User: How does a nanobody grip a surface where acidic side chains, which favor water, lie among greasy ones? That is the problem at this site on an XRE family transcriptional regulator from Rhizobium.

Target sequence: MDAKEIFGWNLRKARIAKGLTQEALALEADVDRAYLGRIERGKENVTINVIEMLSRKLDAPLDKLFQVPPKDEPKPLPLKAGRRPGKRV

Starting nanobody: QVQLQESGGGLVQAGGSLRLSCAASGITSRDNLMAWYRQTPGKQRERIAIISSGGATKYVDSVKGRFTISRDDAKNTMYLQMNSLIPEDTAVYYCNLRQFSTGGIETFWGRGTQVTVSS

The two are predicted to dock like this:
Amino acid sequence: MDAKEIFGWNLRKARIAKGLTQEALALEADVDRAYLGRIERGKENVTINVIEMLSRKLDAPLDKLFQVPPKDEPKPLPLKAGRRPGKRV
Amino acid sequence: QVQLQESGGGLVQAGGSLRLSCAASGITSRDNLMAWYRQTPGKQRERIAIISSGGATKYVDSVKGRFTISRDDAKNTMYLQMNSLIPEDTAVYYCNLRQFSTGGIETFWGRGTQVTVSS
């Protein structure tokens, strides 16, 4: 996993732990939902200022957002968003 | 360069309606947020409504149920439908756009349009 993927993975975990949908966090953080979605998938090379802003909005420490996930950690499940993900894990 | 131009402001009697428009040019990212702010003399600008590129909206409590934000991306235009206007809605209304790309976040403002609600 590269740095963008590590950040995106941990950001998604932190958001879901706070009970926020992508749309809810996007509106709270004044960012577009599609942009936040690309960040969480590791597809966006975000600036340090965006990283700090998201850390503050989620009250998620920067060091936690850059921890390498355990090899077998399952992707966090979406909050009651309707359709089930494909195969779970 | 993104440029924003508001229109549709003016004088209206309490209980009346107005529709504000914000025409945008120079947008370089479809991932953008548009918002309406308002400001009365001596106070800070207040964001009253925001709309995402996907159409999700959020309002401050003072305008919920009375104001509706919308956007027409084919025309690069955002709207604010203001119903049941009260004198406390008197302010300069500003269009705001934030666009998001690998280069970061850019923020742009219109010059504002005056709305005056008479009793």
């Amino acid at each position: 996993m590269d740095a963008k993927e590590i950040f995106g993975w941990n950001l998604r975990k932190a958001r879901i732990a706070k009970g926020l949908t992508q749309e809810a966090l996007a509106l709270e953080a004044d960012v577009d939902r599609a942009y936040l979605g690309r960040i969480e998938r590791g597809k966006e090379n975000v600036t340090i200022n965006v990283i700090e802003m998201l850390s503050r909005k989620l009250d998620a420490p920067l060091d936690k957002l850059f921890q390498v996930p355990p090899k077998d950690e399952p992707k966090p499940l979406p909050l009651k968003a309707g359709r089930r993900p494909g195969k779970r894990v | 360069q993104v440029q924003l131009q508001e229109s549709g402001g003016g004088l209206v009697q309490a209980g009346g309606s107005l529709r504000l428009s914000c025409a945008a040019s120079g947008i370089t990212s479809r991932d953008n947020l548009m918002a309406w702010y308002r400001q009365t003399p001596g106070k800070q600008r207040e964001r009253i409504a925001i709309i995402s590129s996907g159409g999700a909206t959020k309002y401050v409590d003072s305008v919920k149920g009375r104001f509706t934000i919308s956007r027409d991306d084919a025309k690069n235009t955002m709207y604010l439908q203001m119903n049941s206007l009260i004198p406390e809605d008197t302010a300069v209304y500003y269009c705001n756009l934030r666009q998001f790309s690998t280069g970061g976040i850019e923020t742009f403002w219109g010059r504002g349009t005056q709305v005056t609600v008479s009793s």

Advisor: It must cover the nonpolar parts while giving polar partners to any charges it buries. Every structure and outcome discussed here is computed rather than measured. Numbering runs sequentially along each chain, not by an antibody scheme.

The site includes the target's loop residues D30, V31, D32 and E44, and its helical E23, L27, Y35, R38 and V50. At the start, the nanobody's L33 and F100 lie against the D30–D32 stretch, its R47 and R98 form salt bridges with D30, and its S53 hydrogen-bonds to D32. Each variant is compared with the reference, the best design so far.

User: What does S52F in CDR2 do?

Advisor: It ranks better and becomes the reference. Serine only grazes the target's D32, whereas phenylalanine rests against L27 and D30. The added nonpolar contact probably outweighs the loss of a salt bridge between the nanobody's K58 and the target's E28.

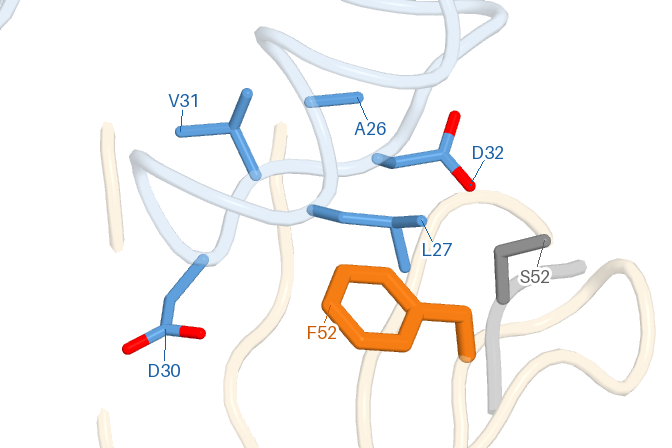
S52F is shown near the target's A26, L27, D30, V31 and D32, with the old side chain gray, the new one orange and target residues blue. Dashes in these pictures mark polar contacts in a single prediction; the description keeps to bonds found in a majority of the models.

User: And N32S in CDR1?

Advisor: Predicted binding is essentially unchanged, so the reference stays. Asparagine and serine both just brush the target's D32, which suggests this side chain contributes little.

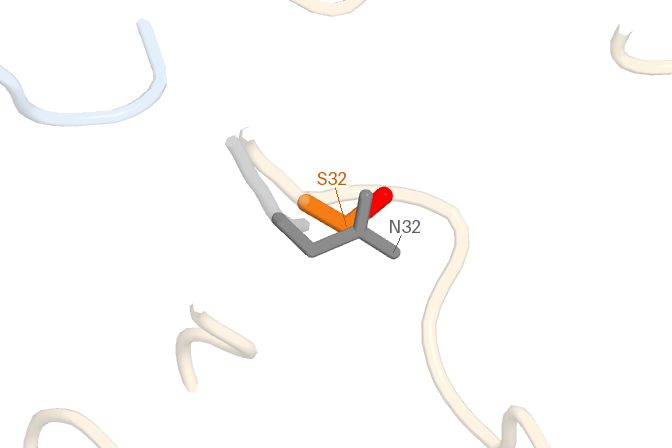
N32S is shown with no target residue near enough to draw.

User: How does S53T+I105L fare?

Advisor: It ranks far worse, with no reliable placement on the target. In the reference, S53 in CDR2 hydrogen-bonds to the target's D32, and I105 in CDR3 contacts the target's V50. Threonine adds a methyl group and leucine moves a branch point. Either might disturb a close fit, but their effects cannot be separated.

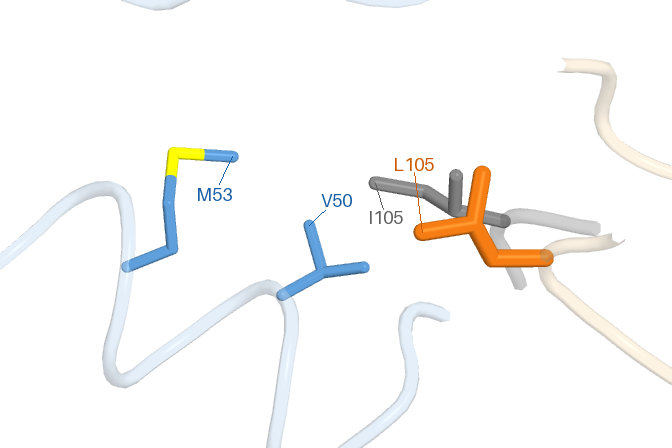
I105L, laid onto the earlier pose, is shown with the target's V50 and M53.

User: What about F100N in CDR3?

Advisor: Computed binding goes down sharply, and no dependable complex emerges. Phenylalanine covers the target's V31, D32 and Y35. A small, polar amide presumably cannot replace that broad hydrophobic face.

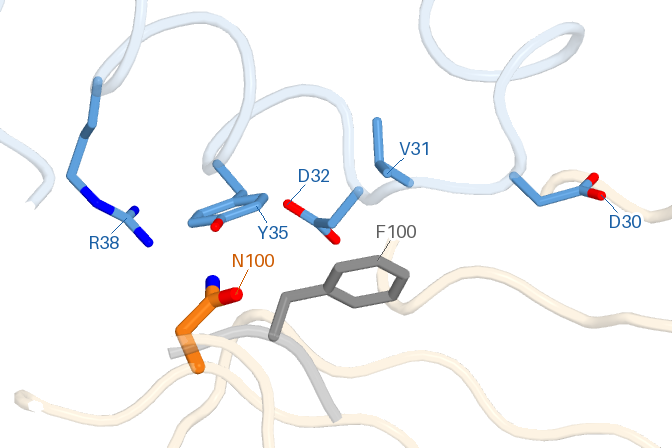
F100N is shown beside the target's D30, V31, D32, Y35 and R38.

User: What happens with F52P+F100Y?

Advisor: The pair ranks far worse, and its position on the target is uncertain. Proline removes the ring lying on the target's L27 and D30 and constrains the CDR2 backbone. Tyrosine adds a hydroxyl to the ring on V31, D32 and Y35. This variant alone cannot apportion the loss.

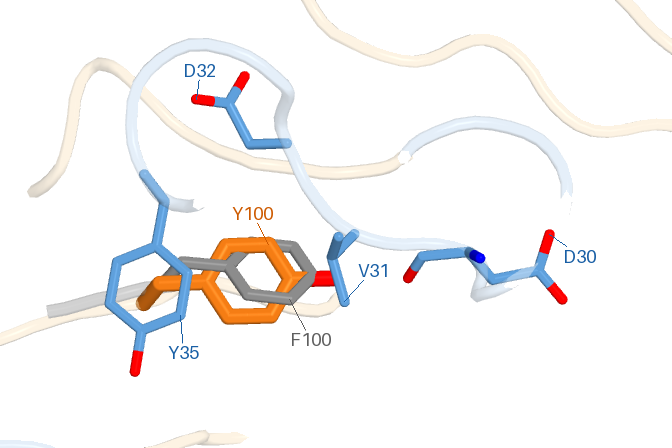
F100Y, overlaid on the earlier pose, is shown with the target's D30, V31, D32 and Y35.

User: And F100S?

Advisor: Predicted binding is greatly reduced, again without a trustworthy pose. Serine is even smaller than asparagine and would probably leave the target's V31 and Y35 uncovered.

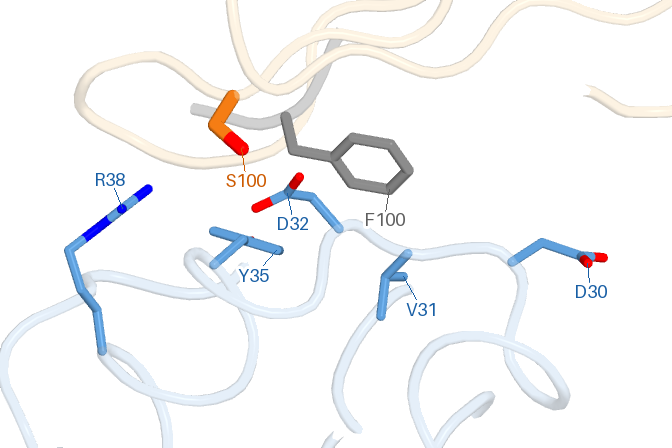
F100S appears with the target's D30, V31, D32, Y35 and R38.

User: What comes of D31Q+G104I?

Advisor: It ranks about the same and is not carried forward. In CDR1, D31 forms a salt bridge with the target's R38 but sits near the like-charged D32. Glutamine removes that repulsion, hydrogen-bonds to R38 and lies against D32 and A34.

In CDR3, G104 skims the target's Y35 and T47, while isoleucine finds no stable contact. The backbone hydrogen bond to the target's E44 passes from T102 to G103, and I105 moves from the target's V50 to Y35. Gains and losses may cancel.

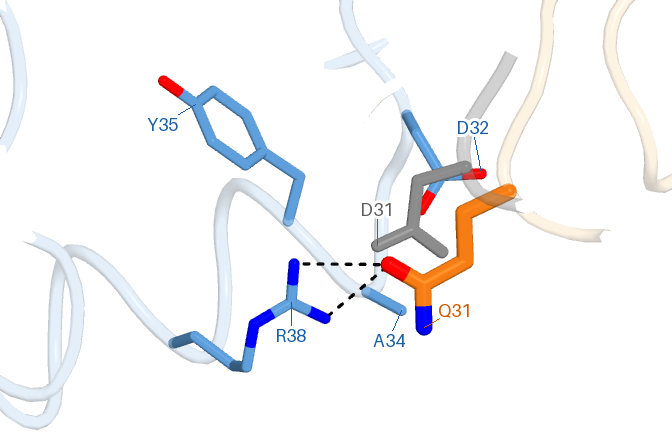
D31Q is shown among the target's D32, A34, Y35 and R38.

User: What does F100Y do by itself?

Advisor: It is predicted to weaken binding greatly, leaving no convincing pose. The hydroxyl is therefore enough to disrupt the modelled complex without F52P. It may lack room or a hydrogen-bond partner where phenylalanine meets the target's V31, D32 and Y35.

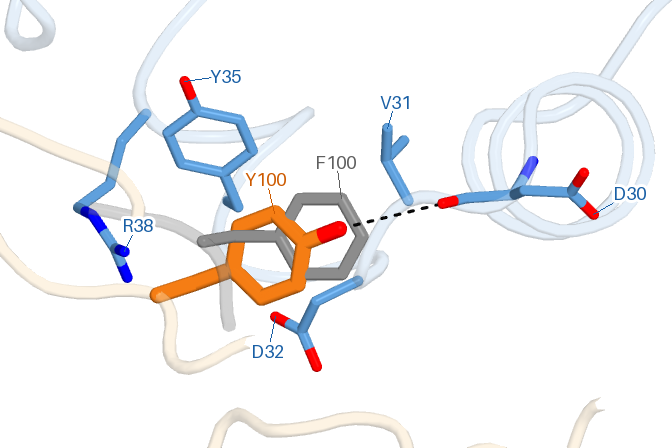
F100Y is shown alongside the target's D30, V31, D32, Y35 and R38.

User: How about G54S in CDR2?

Advisor: Predicted binding is improved, and G54S joins S52F in the reference. Glycine has no lasting contact, and serine only brushes the target's E23. So light a touch hardly explains the gain, though serine might make the loop less flexible.

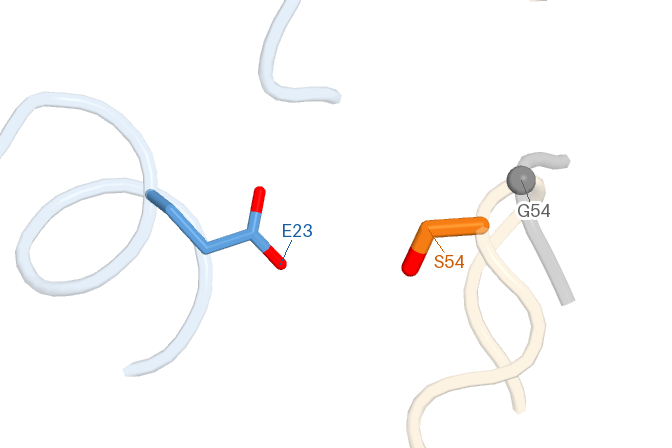
G54S is shown near the target's E23.

User: And F100H?

Advisor: It ranks worse. Histidine still lies against the target's D32 and Y35 but loses V31, and the nanobody's T102 loses its backbone hydrogen bond to E44. A flat ring seems to preserve part of the fit, but this smaller, more polar one covers less of the hydrophobic patch.

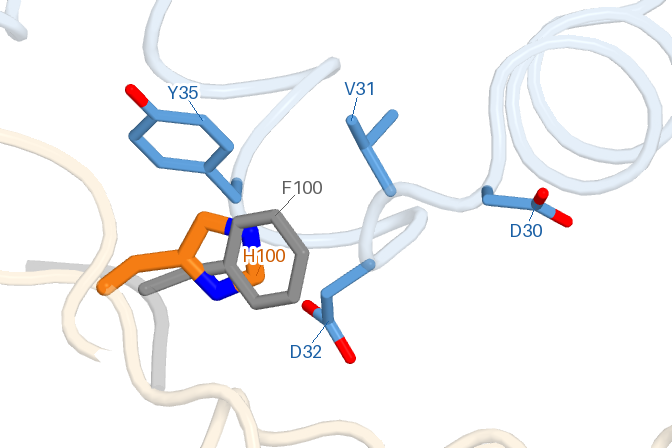
F100H is shown with the target's D30, V31, D32 and Y35.

User: What does L33A in CDR1 change?

Advisor: Computed binding goes down. Leucine spans the target's D30, V31 and D32, while alanine keeps no regular contact, and the nanobody's I50 also loses D30. F52 picks up the target's V31 and D32, and K58 settles against L27, but these apparently cannot make up for the missing bulk.

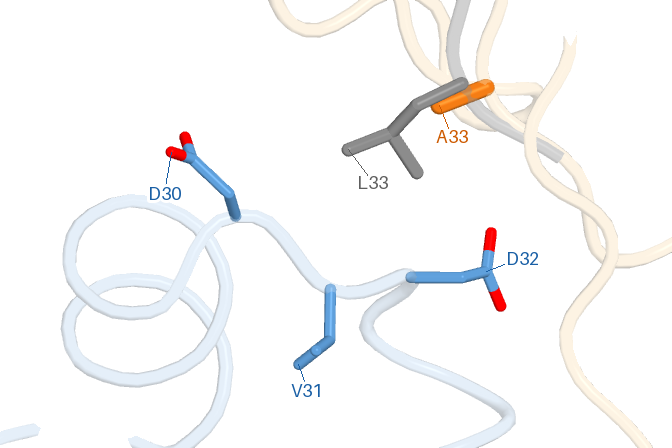
L33A is shown facing the target's D30, V31 and D32.

User: What about F100N with G54S now present?

Advisor: It again ranks far worse, with no reliable pose. Whatever S54 contributes, it does not offset removing the ring from the target's V31, D32 and Y35.

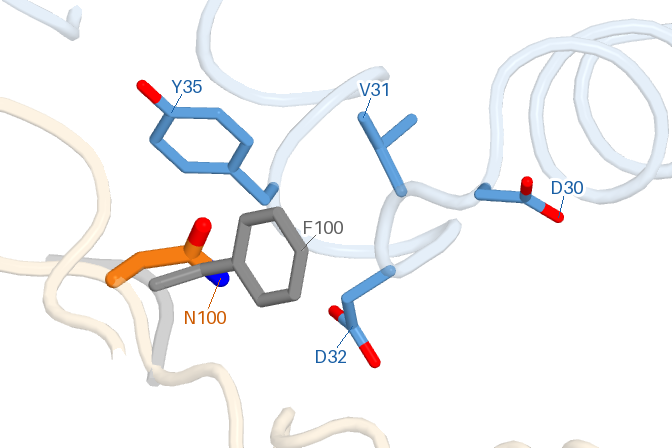
F100N, placed on the earlier pose, is shown with the target's D30, V31, D32 and Y35.

User: How does K58R in CDR2 compare?

Advisor: Predicted binding is much reduced. In the reference, lysine hydrogen-bonds to the backbone of the target's L27 and forms a salt bridge with D30. Arginine keeps the hydrogen bond and leans on L27, and F52 gains contact with V31, but the salt bridge disappears. The bulkier charged group may be unable to reach D30, so conserving charge does not conserve the interaction.

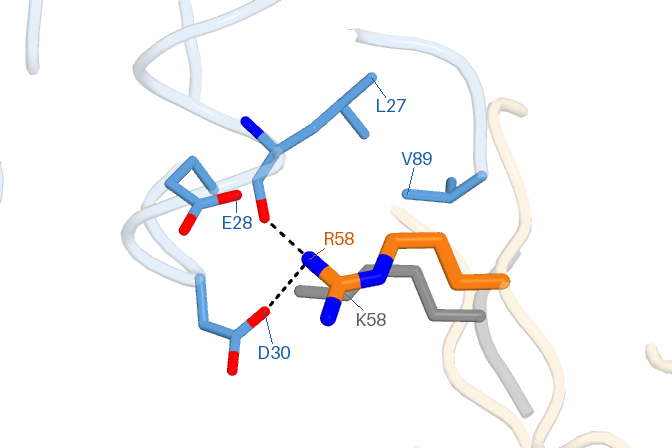
K58R is shown with the target's L27, E28, D30 and V89.

User: What does F52S do here?

Advisor: It ranks far worse. Serine gives up the ring's contacts with the target's L27 and D30. The nanobody's K58 leaves the L27 backbone and D30 to pair with E28 again, while A56 meets E23 and R98 lies against D30. These contacts resemble the starting ones, and the reversal supports the value of phenylalanine here.

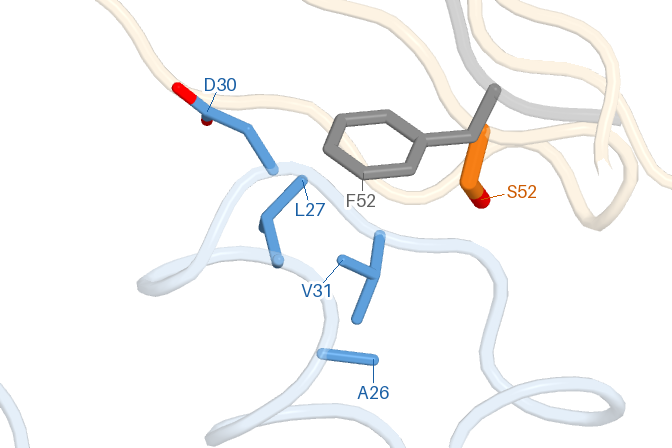
F52S is shown beside the target's A26, L27, D30 and V31.

User: And R98H in CDR3?

Advisor: Computed binding falls steeply, and the nanobody has no well-defined placement. Arginine hydrogen-bonds to the backbone of the target's D30. Histidine is shorter and mostly uncharged at neutral pH, so it probably offers this acidic spot neither the reach nor the charge.

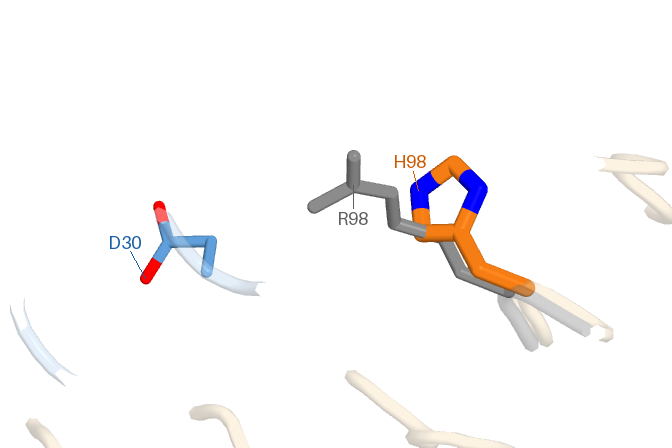
R98H is shown next to the target's D30.

User: What is the result of K58F+R98K?

Advisor: The pair is predicted to strengthen binding and becomes the reference. F58 trades lysine's bonds to the target's L27 backbone and D30 for packing against E23 and L27. K98 replaces arginine's backbone hydrogen bond with close contact and a salt bridge to D30.

The pose also shifts. Framework R47 now hydrogen-bonds to the L27 backbone, I50 moves from D30 to L27, F52 gains A26 and loses D30, and the nanobody's D31 no longer rests on the target's D32. Plausibly R47 and K98 take over the polar work of K58, letting a ring cover L27, but neither substitution can be credited alone.

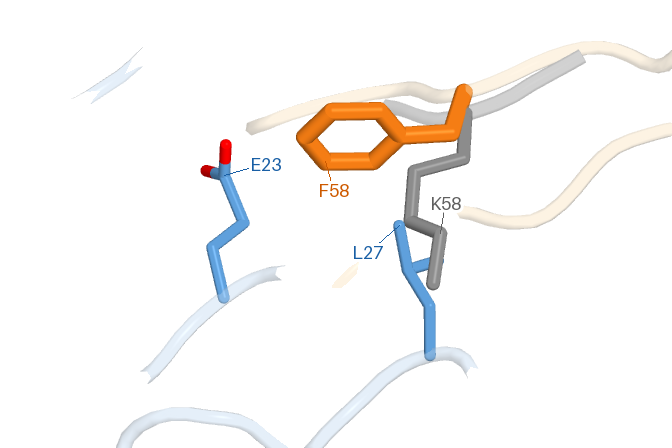
K58F is shown with the target's E23 and L27, with the old binder laid onto the new pose.

User: How does F52W+K98N fare?

Advisor: It ranks far worse and yields no dependable complex. F52 now fits against the target's A26, L27, D32 and R33, where tryptophan may be too large. Asparagine at 98 removes the charge that pairs with D30. Either or both could be responsible.

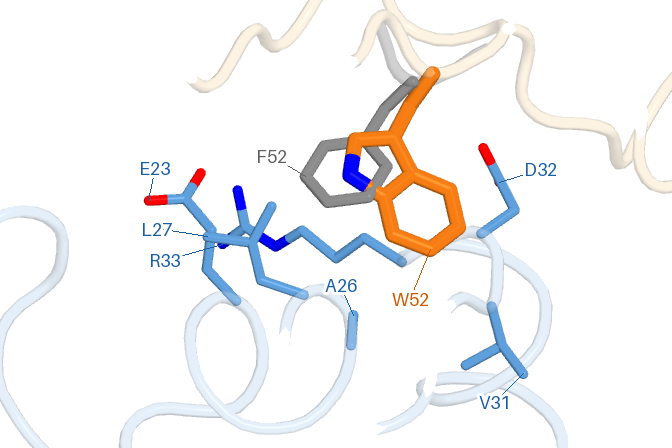
F52W, superimposed on the earlier pose, is shown with the target's E23, A26, L27, V31, D32 and R33.

User: And I50V in CDR2?

Advisor: Predicted binding is improved, so it is carried forward. Like isoleucine, valine contacts the target's L27. The nanobody's R47 now also packs against L27, while F58 loses E23. Trimming one carbon may let the neighbors settle around that leucine, though the contacts give only a partial explanation.

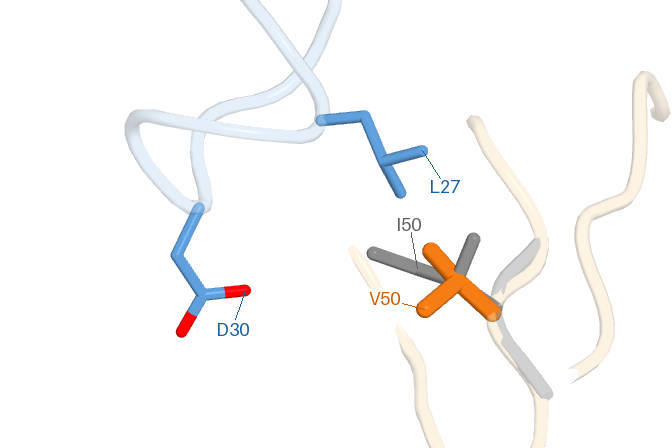
I50V is shown near the target's L27 and D30.

User: Which design comes out best overall?

Advisor: The one with I50V+S52F+G54S+K58F+R98K. It ranks far better than the start, and its interface is predicted with confidence.

Final nanobody: QVQLQESGGGLVQAGGSLRLSCAASGITSRDNLMAWYRQTPGKQRERIAVIFSSGATFYVDSVKGRFTISRDDAKNTMYLQMNSLIPEDTAVYYCNLKQFSTGGIETFWGRGTQVTVSS

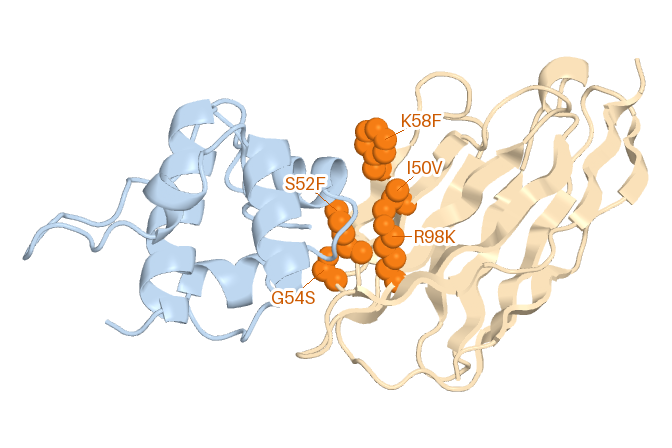
The whole final complex is shown with the target pale blue, the nanobody pale orange and side chains that differ from the start as orange spheres.

User: So what does this target want from a binder?

Advisor: The predictions favor hydrophobic cover over two neighboring patches. The nanobody's V50, F52 and F58 gather around the target's L27, and its L33 and F100 cover the V31 region, with F100 reaching Y35. Farther out, I105 meets the target's V50. Position 100 is especially selective, since every replacement tried for phenylalanine ranks worse.

The acidic residues between these patches call for polar partners. The target's D30 takes salt bridges from R47 and K98 and a hydrogen bond from framework Y37, while D32 hydrogen-bonds to S53. Serine is also favored at 54, for less clear reasons, and the nanobody's position 32 tolerates either asparagine or serine.

The predictions argue against shrinking F52 or L33, putting a polar group at 100, or replacing the long, positive side chain at 98 with histidine. Even swaps that look conservative, such as F100Y and K58R, can sharply reduce predicted binding, so each side chain needs the shape as well as the chemistry to suit its place.